Substitution by substitution: a minibinder against a phage minor tail protein

The target was a minor tail protein, or possibly one domain of it, from an unclassified Caudoviricetes phage: MSKREQVLNALFARLSALSDVEVKRNAVLPVKIPDKGLIVLRDGNVGEPDVLLSPACYVFHHKAEIEVLIQQEDNADNDAKLDRVLEAIGRIISVDVTLSGLIDYMRAEPPEFIEQPVDGGLTIKGAVVPIVLEYTTTNALL

The starting design was a 93-residue minibinder: MSLKGAYIKVEVNIVSDDPELESLDGEEYYIPVSSVEEFEKLIEEGFDIDGFHFEKVDPNQPNDAVLRTDLVDEDDKLLSPARGGVYEVKPLN

The two are predicted to dock like this:
Amino acid sequence: MSKREQVLNALFARLSALSDVEVKRNAVLPVKIPDKGLIVLRDGNVGEPDVLLSPACYVFHHKAEIEVLIQQEDNADNDAKLDRVLEAIGRIISVDVTLSGLIDYMRAEPPEFIEQPVDGGLTIKGAVVPIVLEYTTTNALL
Amino acid sequence: MSLKGAYIKVEVNIVSDDPELESLDGEEYYIPVSSVEEFEKLIEEGFDIDGFHFEKVDPNQPNDAVLRTDLVDEDDKLLSPARGGVYEVKPLN
């Protein structure tokens, strides 16, 4: 298993500890969002690594994406629920920035908010949160 | 290994509600070091910045700050991968 895949699995495992929201990885978005909300972790963009020469290694700044989707029975409740889920994600990121020593560092970037009206239905409110995962390999493909 | 013009670059993010620590939040600091061994020792044993002592703790313990530390040269170029961690922060006096 590549370092990249181990890192994404570890982050997914931490997000999956959240009980007040459904958590998926790379899932196709459902027609109806679960009542408690949905988080989808996306692989995102690995990016170009920094190359160190002594010793030779590759330092990645991999931007994974956490998609949060909320669709409450009352649209007025969407803002508060989304905020609570974003706060929970922020705590998970901050409690251990090394994923138990698997990575060098991680941080969340500011969310980008989205709204999607649904014809005859309840509005979906969401956010995309980039997570910068910094990890080091001795080979660009491992 | 002996280094010329090397520093620990410390990015501080305060997570505590303690107003005494507020001035440290979002700040960057540079600590001169003369070797990779000194860098590793300071990260492991703790270091002082701006009248406070920073000591790395287990993520399961109470902590005051999340830090990113880098070993950099005088041009701010990376010399090693970052060292992330969570820290207790105490005033020196």

The site combined target strand residues Leu52, Asp104, Tyr105, Glu134 and Thr136 with a loop bearing Asp96 and Val97. All structures and binding changes described here were predicted by a computational model, not observed in an experiment.

In the starting complex, the binder's Pro59 rested against target Asp96, and its Val66 against target Val97. Binder Arg68 lay against target Tyr105 and formed a salt bridge with target Glu134. Binder Leu78 and Pro81 met target Leu52, with Pro81 also reaching target Thr136, and binder Gly84 shared a backbone hydrogen bond with target Asp104. Below, residues belong to the binder unless marked as the target's. Each mutant was built from, and compared with, the best design so far, called the incumbent.

1. With p.Leu67Tyr in strand 5, the modelled interface deteriorated sharply. Leu67 had only grazed target Tyr105, yet with tyrosine the binder could not be placed reliably. So faint a contact did not explain so large a loss.

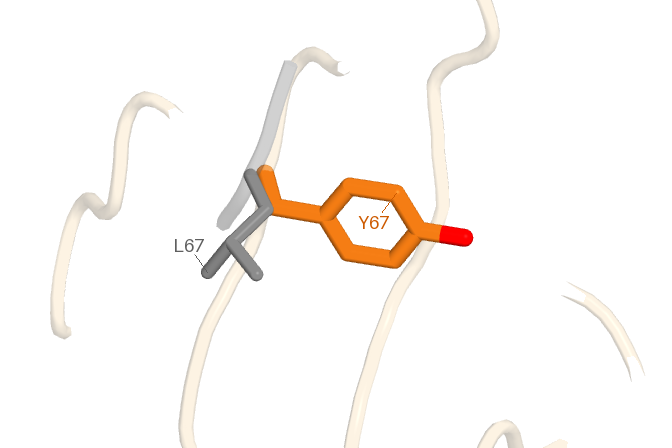
The site of p.Leu67Tyr, with the old side chain gray and the new one orange; target residues, blue in the close-ups, are too distant to appear here. Only one of the repeated predictions is pictured each time, with dashes for its possible hydrogen bonds; the text goes by what most predictions agree on, which may be fewer bonds.

2. The strand 6 substitution p.Gly84Trp was computed to be highly unfavorable. Glycine had hydrogen-bonded to the backbone of target Asp104, whereas the mutant had no dependable binding mode. Having no side chain probably let glycine approach more closely than tryptophan could.

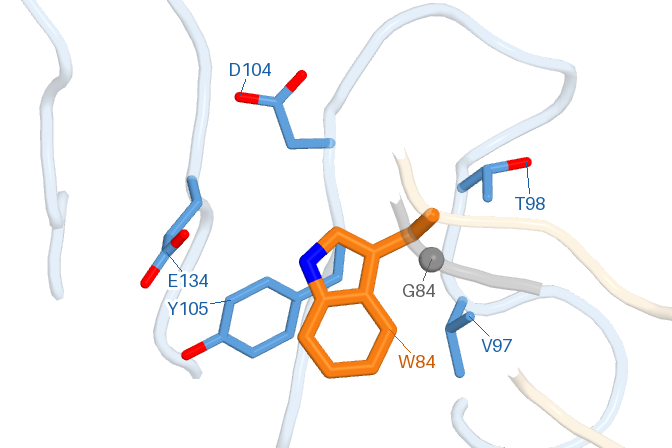
p.Gly84Trp beside target Val97, Thr98, Asp104, Tyr105 and Glu134.

3. The mutant carrying p.Leu67Phe came out behind in the prediction. Phenylalanine brushed target Tyr105 just as leucine had. The loss was milder than with tyrosine, but together the results suggested that an aromatic ring fitted this part of strand 5 poorly.

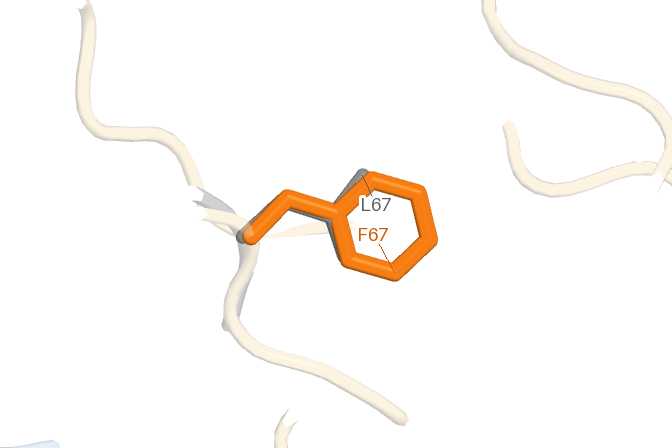
p.Leu67Phe, with no target residue near enough to draw.

4. In strand 6, p.Gly84Phe was expected to hurt badly. The backbone pairing with target Asp104 gave way to an uncertain complex. A ring smaller than tryptophan's was apparently still too much.

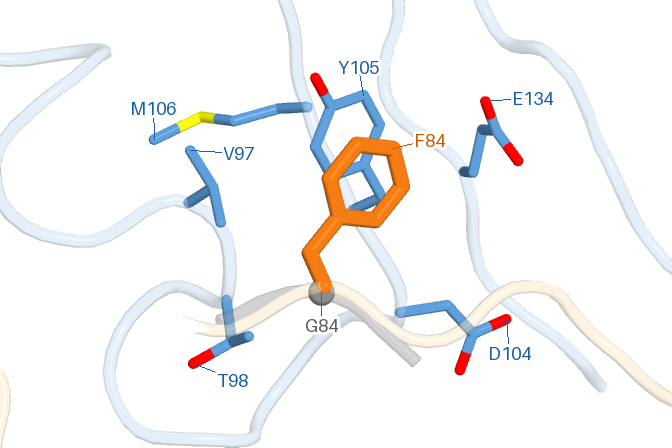
p.Gly84Phe overlaid on the incumbent's pose, near target Val97, Asp104 and Tyr105.

5. Combining p.Leu67Arg, p.Leu79Ala and p.Gly84Ile left the design far behind in the prediction. Leu67 had skimmed target Tyr105, and loop residue Leu79 target Leu52, but the new contacts could not be trusted. A branched side chain where Gly84 met target Asp104 was a plausible cause, though not an isolated one.

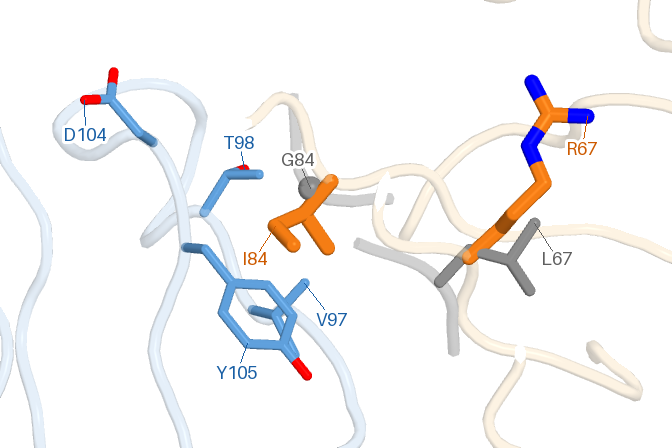
p.Gly84Ile and p.Leu67Arg on the incumbent's pose, with target Val97, Thr98, Asp104 and Tyr105.

6. Under p.Glu11Arg, p.Phe47Ile and p.Arg83Gln, the modelled interface deteriorated greatly. Glu11 in strand 1 and Phe47 in strand 3 had made no lasting target contact, and Arg83 in strand 6 had only just reached target Asp104. No convincing complex emerged, for reasons the contacts did not reveal.

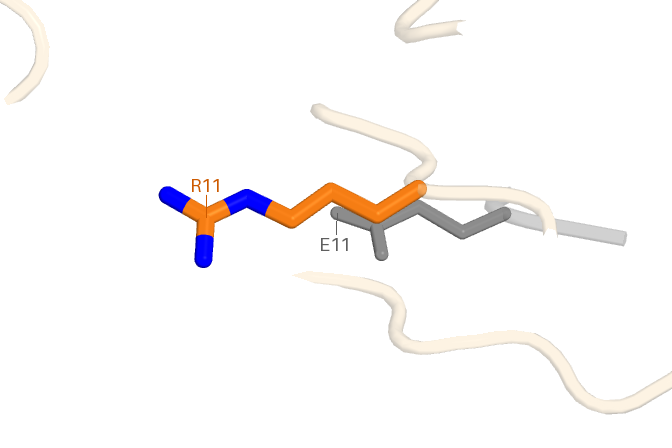
p.Glu11Arg, with no target residue within drawing range.

7. Together, p.Arg68Leu, p.Ser80Ile and p.Gly85Ile were computed to be very unfavorable. The binder's placement became uncertain. Leucine could not reproduce Arg68's salt bridge to target Glu134, which may have mattered. So might the added bulk at loop residue Ser80 and strand 6 residue Gly85, previously in light contact with target Leu52 and Val97, respectively.

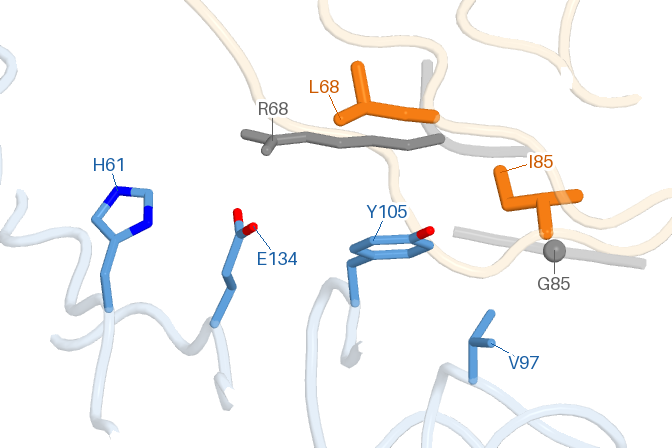
p.Arg68Leu and p.Gly85Ile on the incumbent's pose, with target His61, Val97, Tyr105 and Glu134.

8. The loop substitutions p.Leu78Lys, p.Leu79His and p.Ala82Ser were expected to hurt. Leu78 had nestled against target Leu52, while lysine merely skimmed target Leu52, His61 and Glu134. His79 brushed target Ser54, and Ser82 gained a hydrogen bond to target Glu134. That bond seemingly failed to repay the lost hydrophobic packing.

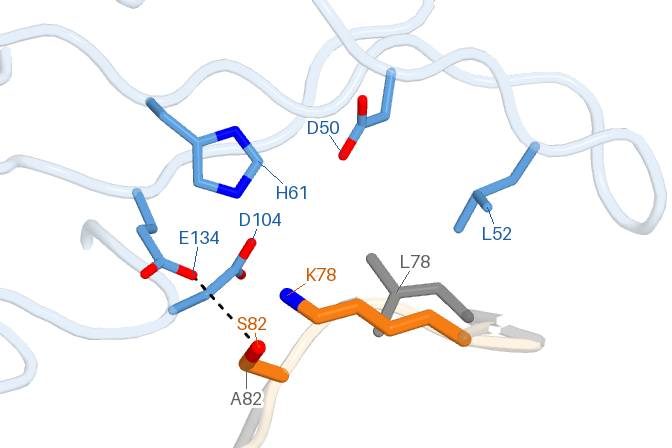
p.Leu78Lys and p.Ala82Ser among target Asp50, Leu52, His61, Asp104 and Glu134.

9. With p.Asn13Phe, p.Gly26Glu and p.Phe47Met, the modelled interface improved, and this mutant became the incumbent. In strand 1, Phe13 touched target Tyr105 as lightly as asparagine had. Positions 26 and 47, in strands 2 and 3, made no consistent target contact before or after. Elsewhere, Leu78 gained packing against target Asp50. The benefit may have been indirect, and no single substitution could be credited.

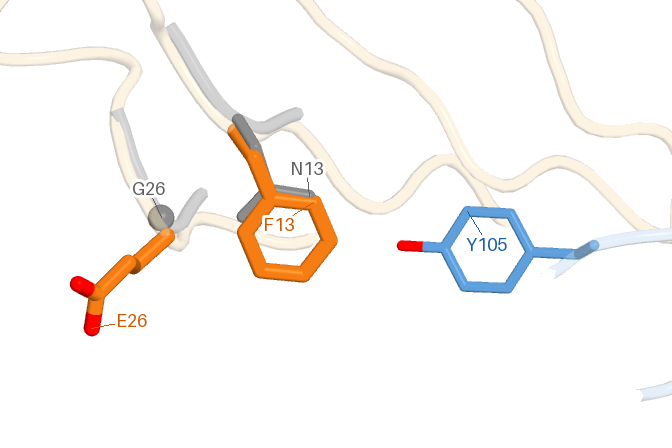
p.Asn13Phe and p.Gly26Glu, shown with target Tyr105.

10. The combination of p.Arg68Tyr, p.Leu78Arg and p.Gly85Phe came out far behind in the prediction. It removed the charge that paired with target Glu134, replaced the leucine lying against target Asp50, Leu52 and Val59, and added a ring near target Val97. Any of these might explain why no reliable arrangement was found.

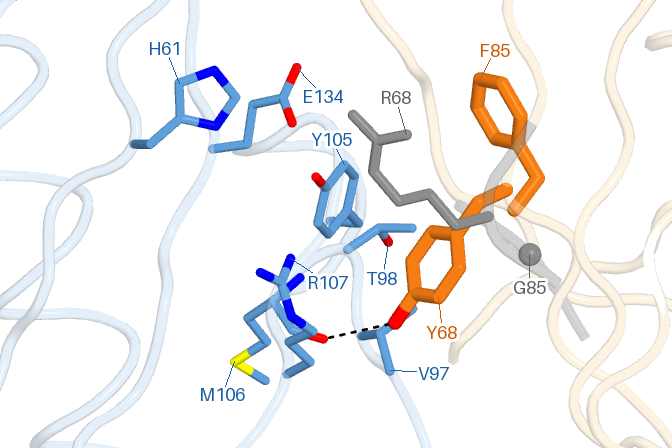
p.Arg68Tyr and p.Gly85Phe near target Val97, Tyr105, Arg107 and Glu134.

11. As a set, p.Leu79Ala, p.Arg83Met and p.Gly84Tyr were computed to be strongly unfavorable. Leu79 and Arg83 had been marginal at the interface, whereas Gly84 had bonded to the backbone of target Asp104. The complex became ill defined, as it had with the other rings at position 84.

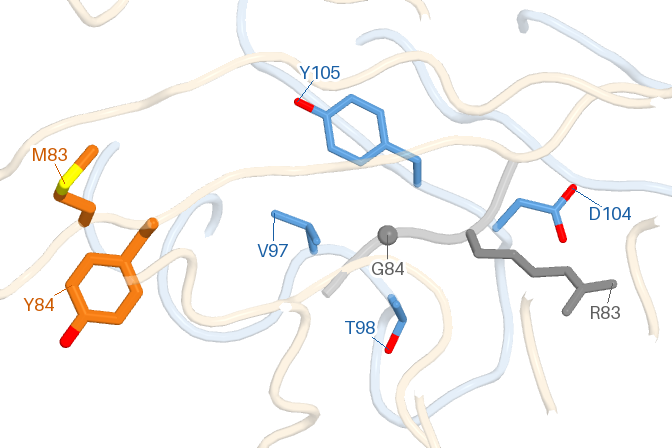
p.Gly84Tyr and p.Arg83Met on the incumbent's pose, with target Val97, Thr98, Asp104 and Tyr105.

12. On its own, p.Gly85Arg was expected to hurt severely. Glycine had scarcely reached target Val97, but arginine left the binder without a credible position. This part of strand 6 may have needed glycine's small size or its unusual backbone freedom.

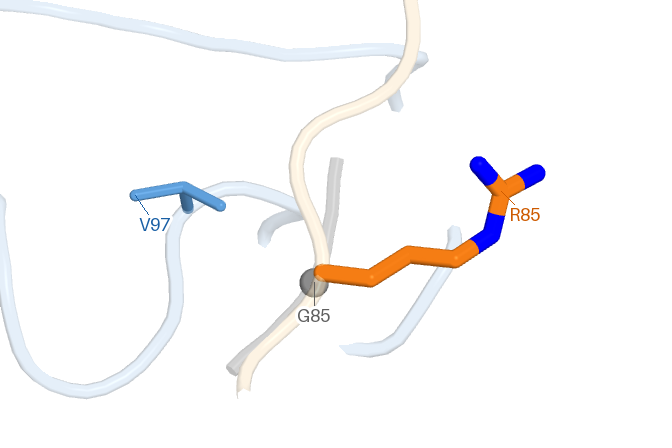
p.Gly85Arg overlaid on the incumbent's pose, beside target Val97.

13. After the loop substitutions p.Ser80Phe, p.Pro81His and p.Ala82Val, the modelled interface deteriorated markedly. Pro81 had sat against target Leu52, Val59 and Thr136; histidine kept only the last of these, while hydrogen-bonding to target Asp104. Positions 80 and 82 stayed peripheral, and Arg68 ended up near the like charge of target Arg107. Lost packing and repulsion plausibly outweighed the new bond.

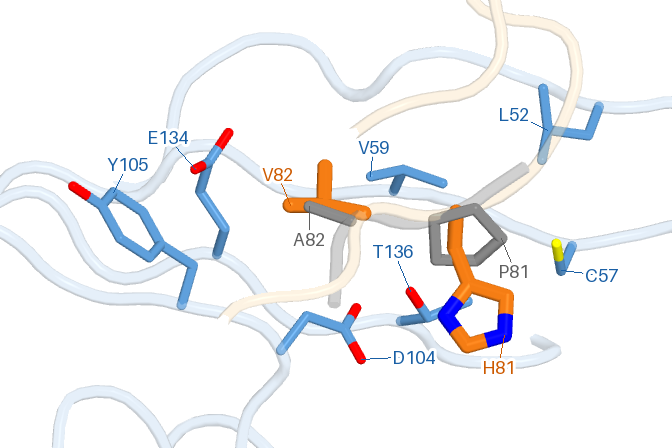
p.Pro81His and p.Ala82Val among target Leu52, Val59, Asp104 and Thr136.

14. The mutant with p.Val66Asn, p.Ser80Phe and p.Ala82Pro came out behind in the prediction. In strand 5, Asn66 kept valine's contact with target Val97 and added packing against target Ser94 and a hydrogen bond to its backbone. Phe80 met target Pro55, Pro82 met target Val59 and Asp104, and Phe13 settled against target Tyr105. However, Leu78 lost its packing with target Asp50, as did Pro81 with target Val59. Disturbing the loop may have cost more than the additions returned.

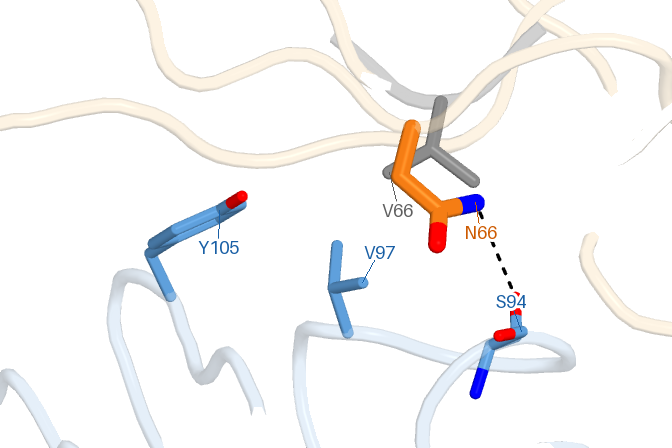
p.Val66Asn with target Ser94, Val97 and Tyr105.

15. In strand 6, p.Val86Ile was expected to help, and it was carried forward. Valine had only grazed target Ser94 and Val95. Isoleucine, larger by one carbon, packed against target Val95, and loop residue Asn60 gained a backbone-to-backbone hydrogen bond with that same residue. The extra hydrophobic reach probably filled a small gap beside the target helix.

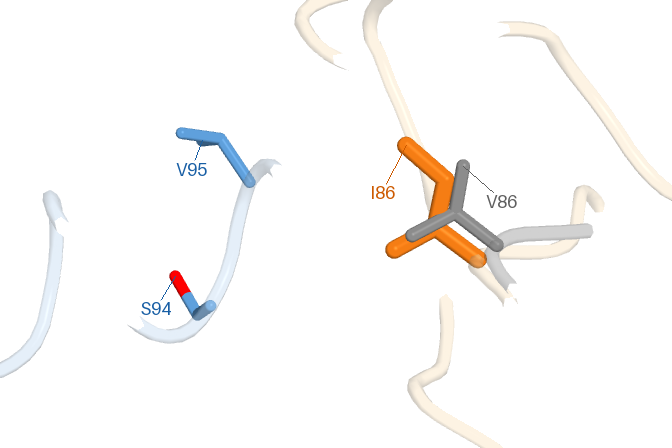
p.Val86Ile beside target Ser94 and Val95.

16. The strand 5 substitution p.Thr69Ala was computed to be unfavorable. Neither side chain held a steady contact with the target, but Leu78 no longer packed against target Asp50. Threonine generally suits strands better than alanine, so it may have supported the binder's local shape.

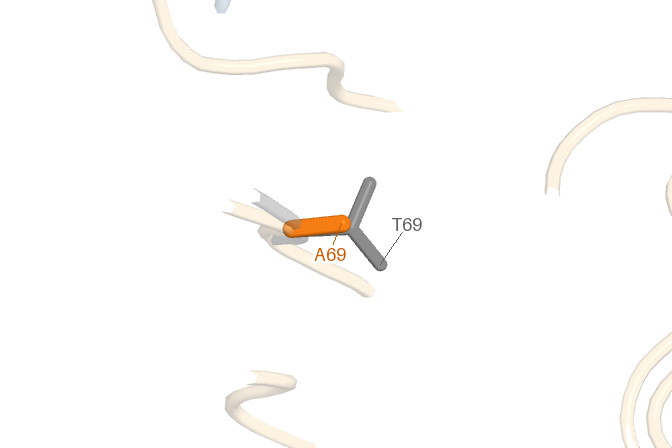
p.Thr69Ala, with no target residue close enough to show.

17. With p.Val66Leu, p.Gly84Phe and p.Gly85Met, the design fell far behind in the prediction. Val66 had rested on target Ser94 and Val97, and the glycines had adjoined target Asp104 and Val97, but the mutant could not be positioned with confidence. Since p.Gly84Phe alone had done likewise, this said little about leucine at position 66.

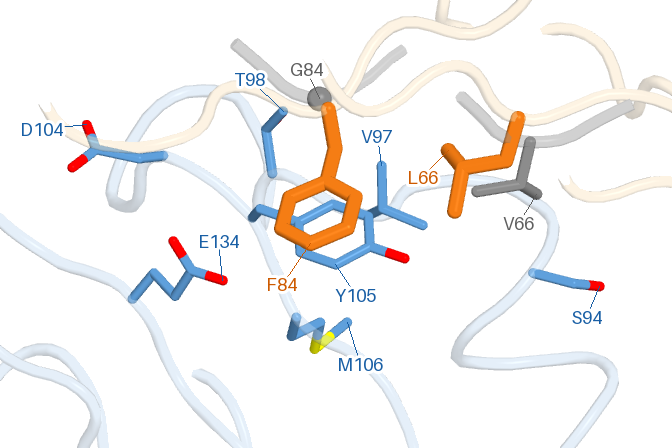
p.Val66Leu and p.Gly84Phe on the incumbent's pose, with target Ser94, Val97, Asp104 and Tyr105.

18. Together, p.Ile8Leu, p.Glu40Asp and p.Val66Asn came out ahead in the prediction and joined the incumbent. Position 8 in strand 1 and position 40 in helix 2 had no persistent target contact either way. Asn66 preserved packing against target Ser94 and Val97 and hydrogen-bonded to the backbone of target Ser94, something valine's side chain could not do. Asn63 also bonded to that backbone, while Phe13 gained packing with target Tyr105 and Leu78 with target Val59. Asparagine was a plausible contributor, but it had also appeared in the losing mutant 14 and was not tested alone.

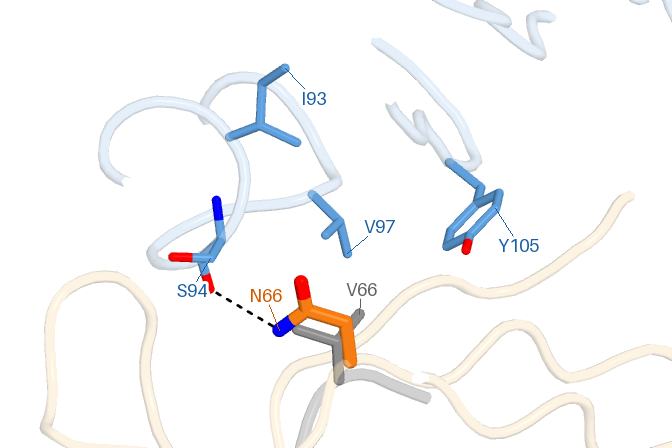
p.Val66Asn among target Ile93, Ser94, Val97 and Tyr105.

19. Under p.Leu67Met, p.Leu78Tyr and p.Gly85Asn, the modelled interface deteriorated steeply. Leucine's packing across target Asp50, Leu52 and Val59 shrank to tyrosine's glancing contact with the first two, while positions 67 and 85 remained marginal. Asn66 lost its hold on target Ser94 and bonded to target Tyr105 instead, and Pro81 lost its packing with target Thr136. A salt bridge from Glu26 to target Arg107 and packing between Ile86 and target Val97 did not compensate. Such scattered changes suggested that the binder had shifted.

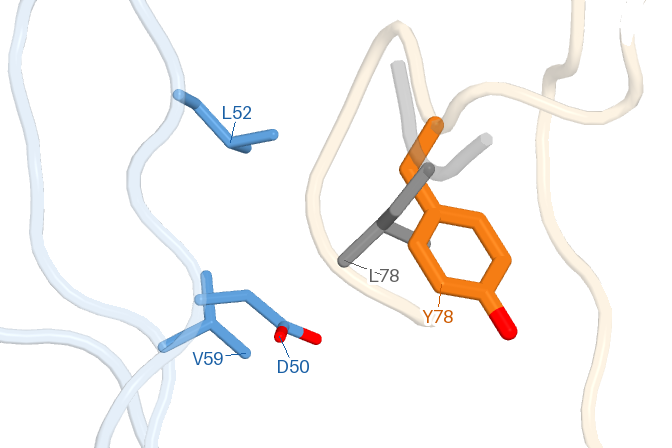
p.Leu78Tyr beside target Asp50, Leu52 and Val59.

The best design overall was mutant 18: MSLKGAYLKVEVFIVSDDPELESLDEEEYYIPVSSVEEFDKLIEEGMDIDGFHFEKVDPNQPNDANLRTDLVDEDDKLLSPARGGIYEVKPLN

It carried p.Ile8Leu, p.Asn13Phe, p.Gly26Glu, p.Glu40Asp, p.Phe47Met, p.Val66Asn and p.Val86Ile. It came out far ahead of the starting design in the prediction, with a confidently modelled interface.

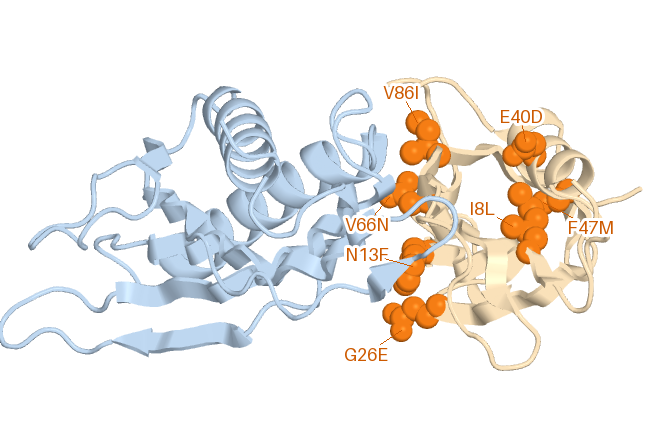
The whole final complex, with the target pale blue, the binder pale orange and the side chains that differ from the start as orange spheres.

Against this target, the predictions favored keeping the original anchors. These were a positively charged Arg68 against target Tyr105 and Glu134, nonpolar Leu78 and Pro81 around target Leu52, and Gly84 paired with the backbone of target Asp104. They also favored closer engagement with the target helix, most clearly through hydrophobic Ile86 against target Val95, the only gain traced to a single substitution. In the best model, Asn60 hydrogen-bonded to the backbone of target Val95, and Asn63 and Asn66 to that of target Ser94. Further packing came from Val15 at target Ser94, Pro59 at target Asp96, and aromatic Phe13 at target Tyr105 and Arg107.

The predictions disfavored every replacement tried for Gly84 or Gly85, aromatic rings at position 67, and alanine at position 69. Mutants that replaced Arg68, Leu78 or Pro81 also lost, although always with other substitutions present. New hydrogen bonds accompanied predicted gains when the existing packing survived, but did not rescue designs that gave it up.